# Fitting a minibinder to a charge-rimmed patch on QueE

This site on 7-carboxy-7-deazaguanine synthase (QueE) from Hyperthermus butylicus posed a mixed chemical problem. A binder had to cover nonpolar side chains spread across several loops while accommodating exposed backbone and charges of both signs. All structures and outcomes here were computed by a predictive model, and none was measured experimentally.

Target sequence: MSRSARRKTSALNTVLRVVEVFASIQGEGPFTGTYSVFVRLAGCNLRCPFCDTRYAWSLEAGKPLGVEELVEEIARYEPSLVVITGGEPLLQRHPLNSLVEGLESLGLRVQLETNGILPAPARDEQLWRVYHVVSPKDVPVRVPGAKLHPSWVDYARATGRAWFKFLVANEQHVREVAEYVAKLGIPRSRVYIMPLTPEKLDMKELLELHSRIASLAVKWRLNFSPRLHLLVQLP

Starting 99-residue minibinder: SEFLRLAKIYQRAAERALRKGDYEKAVYFLYLVAELALEKGDLELAIEYLEKAAEIAQRANLRELEARVYELLARVYEALGDKEKAEEYRRKAEEIREG

Structure prediction before any mutation:
């Protein structure tokens, strides 16, 4: 008895620049282990030195796709979760809201990944209703220009639909994260620390890095995020 | 030890990045090795990796990373009690931030 989403007029206003669409497992954060479809949007407002998705930095790296066609493509995977990532997906905010509307009309769960520089969703946006994993890049990794917009803390408090995930390499980084979230009033239950993982590690190296950061998470009473897709060799 | 194995992970990552000409990653990972060395209290090892990172950052014109490397070098020399070197590196970092 599911209705097709009512098609909106004008595909001209509902185009996204998309780098790739693929099925995998969500390997990070609160939804770790979930069968997911990933939608990587083009464009980023940062140039992190450790970025391993540099191919998504330019808006020109994405192909234009109509939102309606993209919803149909995603739906064919029958995902348990749709993960919208990038680059920085909020650079394409207007058509992204249209995509979220289409996915929600089919009953699909949506999670956004963002660096948190652009403001959190307003109450009248479709993005207001989805889950967000916010990965600030100002602390501890100190990427220039990467200031977290304060609205994300207010949004998390008002909705309960945002979590904060931080890349860390050592205990000093974890200490800095703990101080940062305390200053902002972000409760520990919403905070994940994740190993800053270079490319091309072998399994022993991956496990050693995971073990160190997981031990620090326990010591500092923070949640641990694995990079599970790396451990199980999925994209 | 666990710290030495983790430092080698980032050291090897920096070497791979250098072979690919990815100088930003290389400098960033060498900086992480130095942070691990400082955490362990091995100030001489921290200096070794930071000086290598600074050389690469300077030659590759990576001004922000170069300044960060100098800032950490200043902290390491302060910990060593070499106030003259510490101030030298603070000034180098400030010059980049002002330019």
């Amino acid at each position: 008895m599911s209705r097709s989403a009512r098609r909106k007029t004008s595909a001209l206003n509902t185009v996204l620049r998309v780098v790739e669409v693929f099925a995998s497992i969500q390997g990070e954060g609160p939804f770790t282990g979930t069968y997911s479809v990933f939608v990587r949007l083009a464009g980023c407002n940062l140039r992190c030195p450790f970025c391993d998705t540099r191919y998504a930095w330019s808006l020109e790296a994405g192909k234009p796709l109509g939102v309606e066609e993209l919803v149909e493509e995603i739906a064919r995977y029958e995902p348990s979760l749709v993960v919208i990532t990038g680059g920085e997906p909020l650079l394409q905010r207007h058509p992204l809201n249209s995509l979220v509307e289409g996915l929600e009309s089919l009953g699909l769960r949506v999670q956004l990944e963002t660096n948190g520089i652009l403001p959190a969703p307003a109450r009248d946006e479709q993005l207001w209703r989805v889950y967000h994993v916010v990965s600030p890049k100002d602390v501890p990794v100190r990427v220039p220009g990467a200031k977290l917009h304060p609205s994300w803390v207010d949004y998390a408090r008002a909705t309960g639909r945002a979590w904060f995930k931080f890349l860390v390499a050592n205990e000093q980084h974890v200490r800095e994260v703990a101080e940062y979230v305390a200053k902002l009033g972000i409760p520990r239950s919403r905070v994940y620390i994740m190993p800053l993982t270079p490319e091309k590690l072998d399994m022993k190296e991956l496990l050693e890095l995971h073990s160190r950061i997981a031990s620090l998470a326990v010591k500092w009473r923070l949640n641990f995020s694995p990079r599970l897709h790396l451990l199980v060799q999925l994209p | 030890s666990e710290f030495l194995r983790l430092a080698k992970i980032y050291q090897r990552a920096a070497e791979r990045a250098l072979r690919k000409g990815d100088y930003e990653k290389a400098v960033y990972f060498l900086y992480l090795v130095a942070e691990l060395a400082l955490e362990k209290g091995d100030l001489e090892l921290a200096i070794e990796y930071l000086e290598k990172a600074a050389e690469i950052a300077q030659r590759a014109n990576l001004r922000e990373l170069e300044a960060r490397v100098y800032e950490l070098l200043a902290r390491v020399y302060e910990a060593l009690g070499d106030k003259e070197k510490a101030e030298e590196y603070r000034r180098k970092a400030e010059e980049i931030r002002e330019g």

A script chose the swaps, applying each set to the current lead, initially the starting design.

## Round 1: L4A, L18K, F29Y

Binder Phe29, on helix 2, rested against target Pro198, while Leu4 and Leu18 on helix 1 had no lasting target contact. The variant tied with the current lead in silico and was set aside. Tyr29 kept the proline contact, suggesting that either ring could cover it.

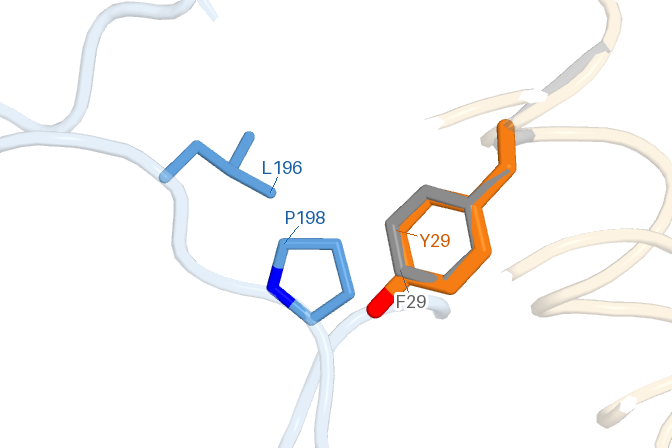
F29Y near target Leu196 and Pro198, with the old side chain gray, the new one orange and target residues blue. Throughout, dashed lines are the polar contacts of just the one model drawn; the description keeps to bonds found in a majority of the models.

## Round 2: K20E, F29Y

F29Y was paired with a charge reversal at binder Lys20, which grazed target Lys200. Computed performance held level, so the lead stood. Glu20 formed a salt bridge with that lysine, but exposed ion pairs compete with water, which may explain the lack of gain.

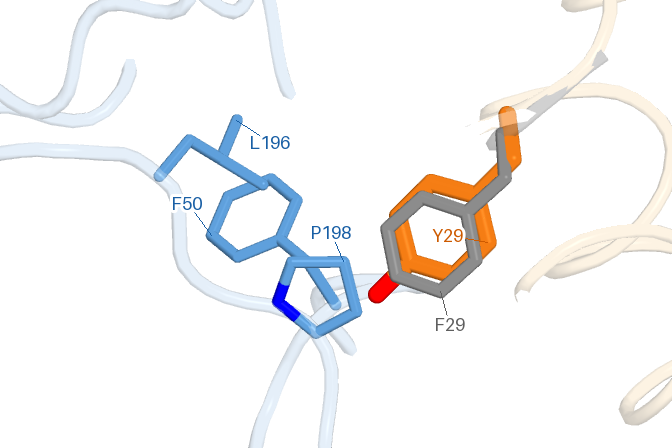
F29Y beside target Phe50, Leu196 and Pro198.

## Round 3: F29Y, E35D

This time F29Y accompanied a shortening of binder Glu35, which hydrogen-bonded to target Asn170 and His173. The pair underperformed in silico and was dropped. Asp35 kept both bonds, so the contacts offered no explanation, though its shorter reach may have strained their geometry.

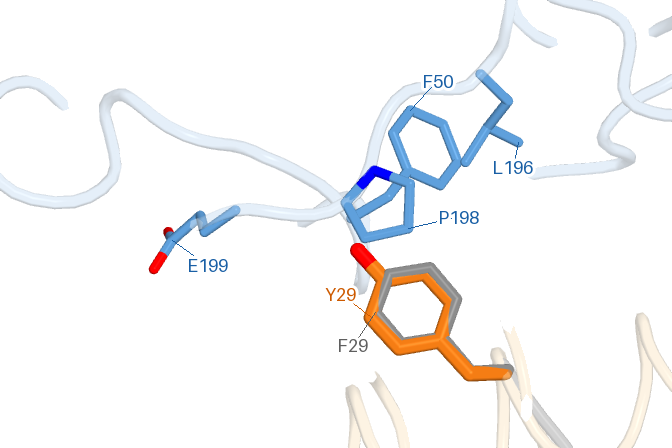
F29Y with target Phe50, Leu196, Pro198 and Glu199.

## Round 4: R5K, F29Y

Binder Arg5, on helix 1, formed a salt bridge with target Glu208. Swapping it for lysine alongside F29Y slightly outperformed the current lead in silico, and both swaps were kept. Lys5 touched the glutamate without the bridge, while binder Glu2 and Leu36 reached target Arg212 and Asn170, respectively. That added packing may have helped.

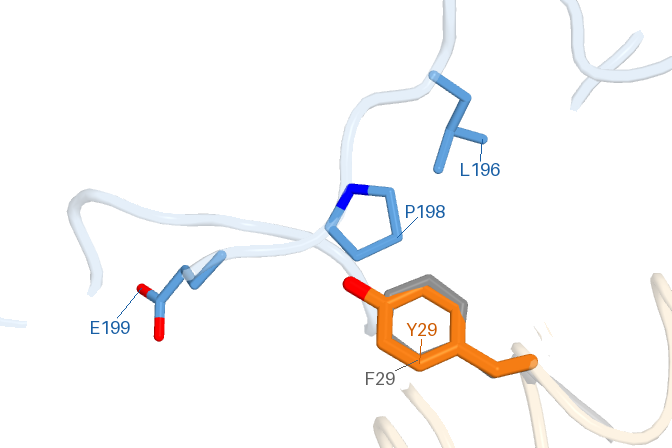
F29Y near target Leu196, Pro198 and Glu199.

## Round 5: K5R, L72W

Binder Lys5 lay against target Glu208, whereas Leu72 on helix 4 had no regular target partner. The variant underperformed in silico and was discarded. Arg5 restored the bridge, but binder helix 2 lost contacts with target Arg54 and Leu196. The bulky tryptophan possibly disturbed the binder's own packing.

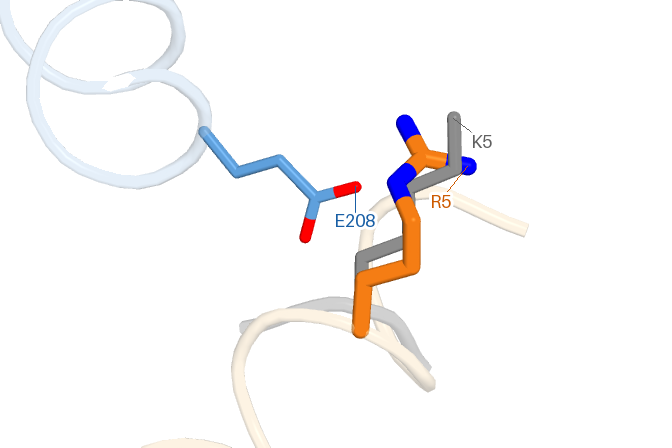
K5R beside target Glu208.

## Round 6: K5R, V27I, L38E

K5R, facing target Glu208, came with swaps at binder Val27 and Leu38, helix 2 residues outside the interface. In silico, the trio underperformed, leaving the lead unchanged. The Arg5 bridge returned, but contacts with target Arg54 and the Val141 backbone disappeared. Added bulk or charge may have shifted the helix.

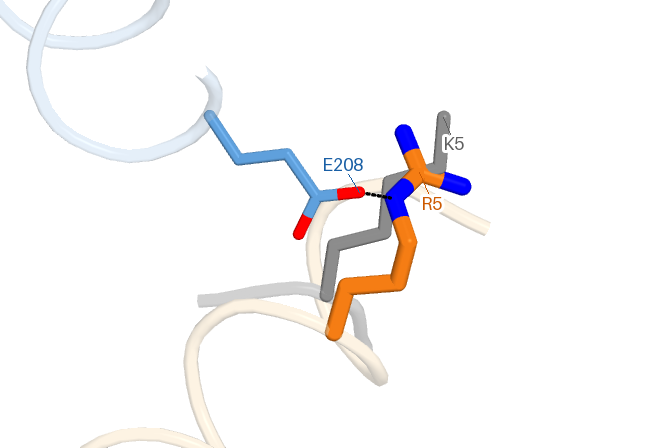
K5R facing target Glu208.

## Round 7: K5R, L72M

Binder Lys5 again became arginine beside target Glu208, and the noncontacting Leu72 became methionine. The result was a computed draw, and neither swap was kept. A bridge to target Glu208 appeared as one to Arg54 vanished. Flexible methionine was perhaps easier to accommodate than tryptophan.

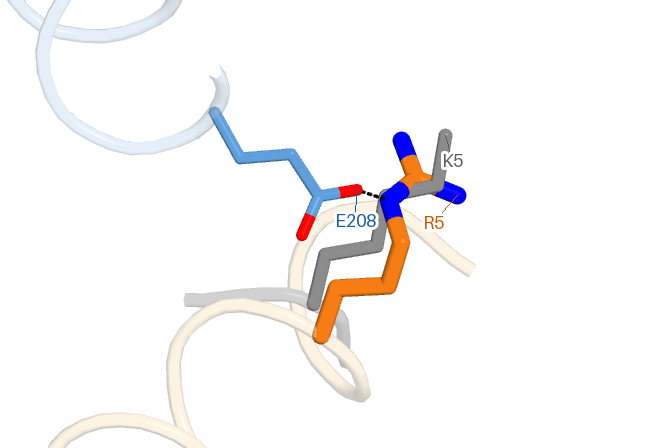
K5R and target Glu208.

## Round 8: K5R, R63E

The same swap opposite target Glu208 was combined with a charge reversal at binder Arg63, on helix 4 and clear of the target. This matched the current lead in silico without replacing it. The bridges traded as in round 7, and Glu63 found no target partner, suggesting that its charge mattered little.

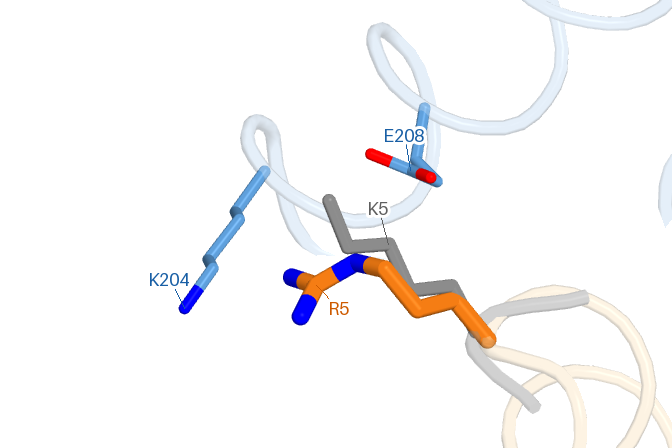
K5R near target Lys204 and Glu208.

## Round 9: K5R, L32I

Binder Leu32, on helix 2, nestled against target Ala169 and Leu196, and Lys5 still touched target Glu208. The double swap narrowly outperformed in silico and became the current lead. Ile32 kept both partners, Arg5 regained its bridge, and binder Tyr10 picked up target Leu209. Since K5R had brought no gain in other combinations, isoleucine's branching plausibly suited this nonpolar patch.

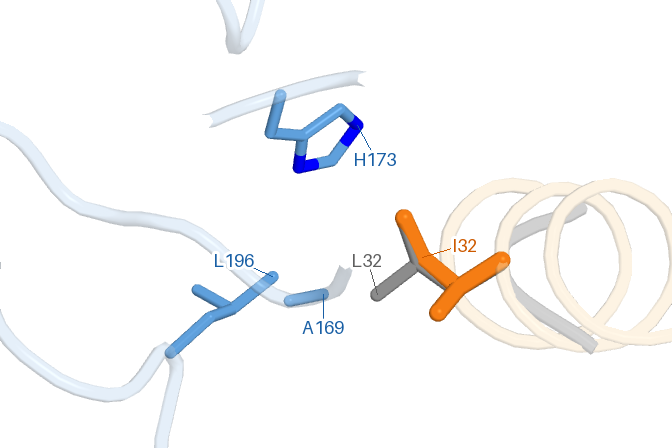
L32I among target Ala169, His173 and Leu196.

## Round 10: I32L, L36F

Binder Ile32 covered target Ala169 and Leu196, and Leu36, one turn along, touched target Asn170. Changing both underperformed in silico, so neither change survived. The new residues kept those partners, but binder Glu35 lost packing against target His173, and binder Glu2 its bridge to target Arg212. Crowding by phenylalanine or the loss of isoleucine could have been responsible.

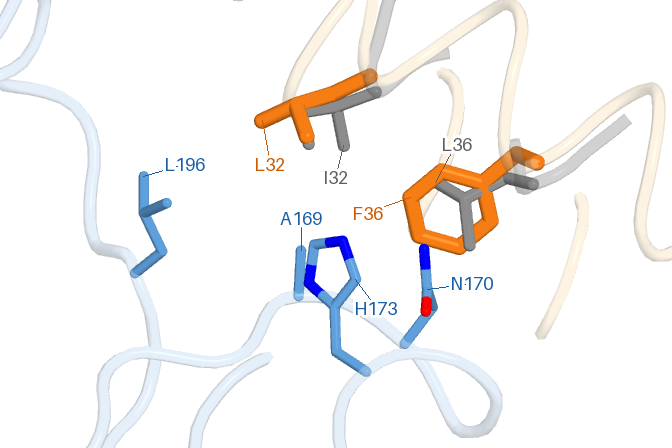
I32L and L36F with target Ala169, Asn170, His173 and Leu196.

## Round 11: F3M, R68L

Binder Arg68, on helix 4, hydrogen-bonded to the target's Val141 backbone but pressed against the similarly charged Arg142. Binder Phe3 made no persistent target contact. The variant outperformed the current lead in silico and replaced it. Leu68 still lay against the target arginine, and binder Tyr10, Glu24 and Lys25 gained contacts with target Leu196, Arg54 and Phe50, respectively. Relieving repulsion probably outweighed the lost hydrogen bond, although F3M may have contributed.

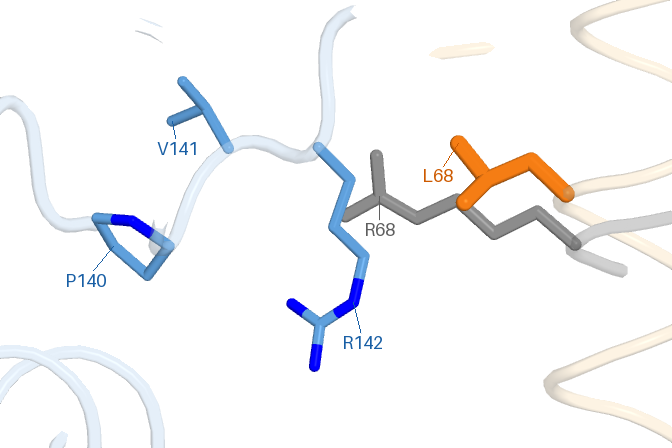
R68L beside target Pro140, Val141 and Arg142.

## Round 12: M3F, I32M, L68R

Binder Met3, off the interface, and Leu68, against target Arg142, were reverted, while Ile32, over target Ala169 and Leu196, became methionine. This underperformed by a wide margin in silico and was rejected. Met32 left both partners for target His173, and Arg68 brought like charges together again. Losing nonpolar packing likely compounded the repulsion.

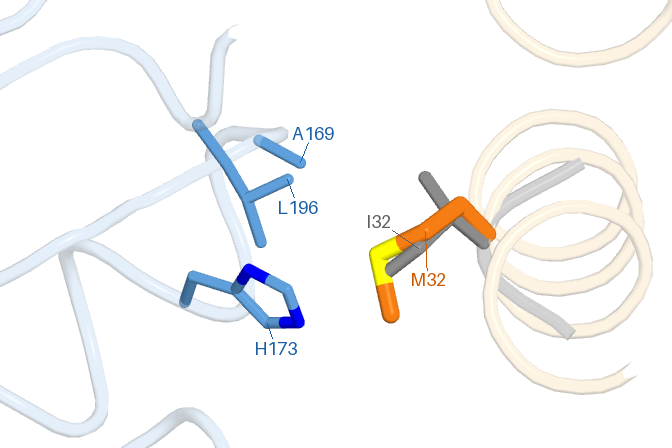
I32M with target Ala169, His173 and Leu196.

## Round 13: R5W, L6E, L36E

Binder Arg5 paired with target Glu208, Leu6 leaned on target Leu209 and Arg212, and Leu36 met target Asn170. Together the swaps underperformed in silico and were abandoned. Trp5 spread across target Glu208, Leu209 and Arg212 without a bridge, Glu6 bridged to that arginine but left the leucine, and Glu36 only brushed the asparagine. The new charges apparently could not replace leucine packing, though no swap was isolated.

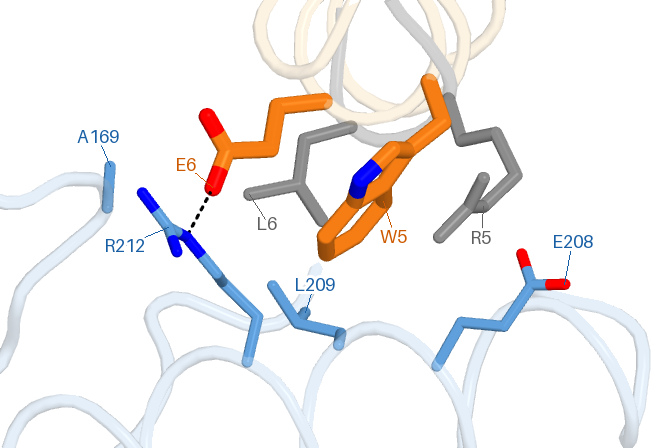
R5W and L6E near target Ala169, Glu208, Leu209 and Arg212.

## Round 14: M3F, I32L, L68E

Binder Leu68, against target Arg142, became glutamate, alongside reversions of the noncontacting Met3 and of Ile32 over target Ala169 and Leu196. The combination underperformed in silico, and the lead held. Glu68 touched the arginine without forming a salt bridge. Leu32 kept its partners, but binder Tyr10 lost packing against target Leu196. Burying an unpaired charge may have been costly, as may either reversion.

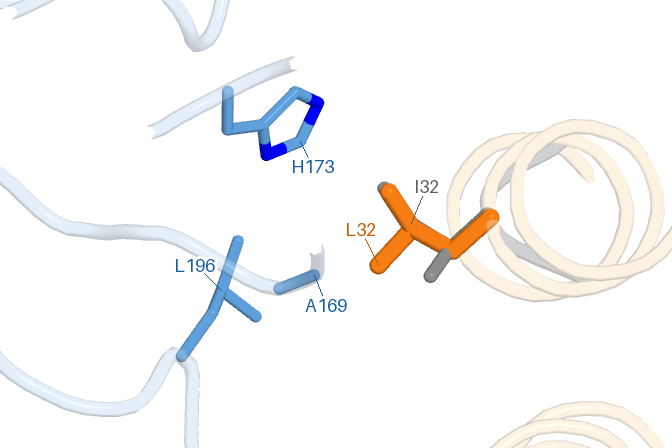
I32L beside target Ala169, His173 and Leu196.

## Round 15: E2D

Binder Glu2, on helix 1, lay against target Arg212 in a salt bridge. Shortening it made no appreciable difference in silico, so glutamate stayed. Asp2 preserved both interactions, suggesting that either acid could reach.

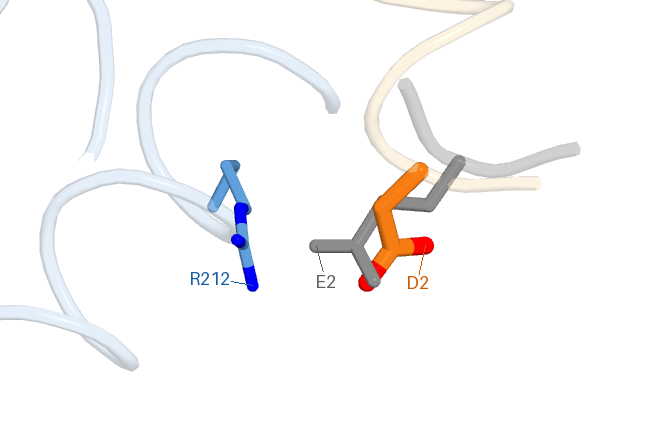
E2D next to target Arg212.

## The final design and what this target wants

The best design came from round 11 and carried F3M, F29Y, L32I and R68L. It far outperformed the start in silico, with a confidently predicted interface.

Final sequence: SEMLRLAKIYQRAAERALRKGDYEKAVYYLYIVAELALEKGDLELAIEYLEKAAEIAQRANLRELEALVYELLARVYEALGDKEKAEEYRRKAEEIREG

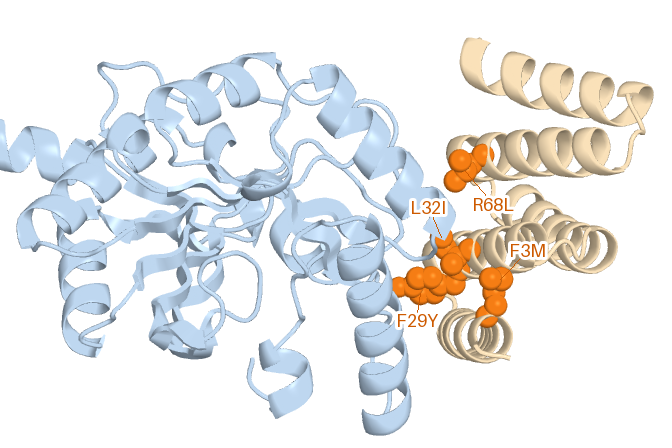
The final complex, with the target pale blue, the binder pale orange and side chains that differ from the start as orange spheres.

The predictions favored a nonpolar center, with binder Tyr10, Ala13 and an aromatic residue at 29 on target Pro198, and isoleucine at 32 on target Ala169 and Leu196. Binder Tyr28 covered target Pro49 and Phe50, while leucines at 6 and 36 extended the packing. Around the rim, binder Glu35 bonded to target Asn170 and His173, position 2 accepted either acid, and position 5 took lysine or arginine.

Opposite target Arg142, the predictions favored designs with leucine at binder position 68 over those with either charge. They disfavored designs carrying Met32, Asp35, Phe36, glutamate at 6, 36 or 38, or tryptophan at 5 or 72. Those swaps all came in combinations, so each individual preference remained an inference.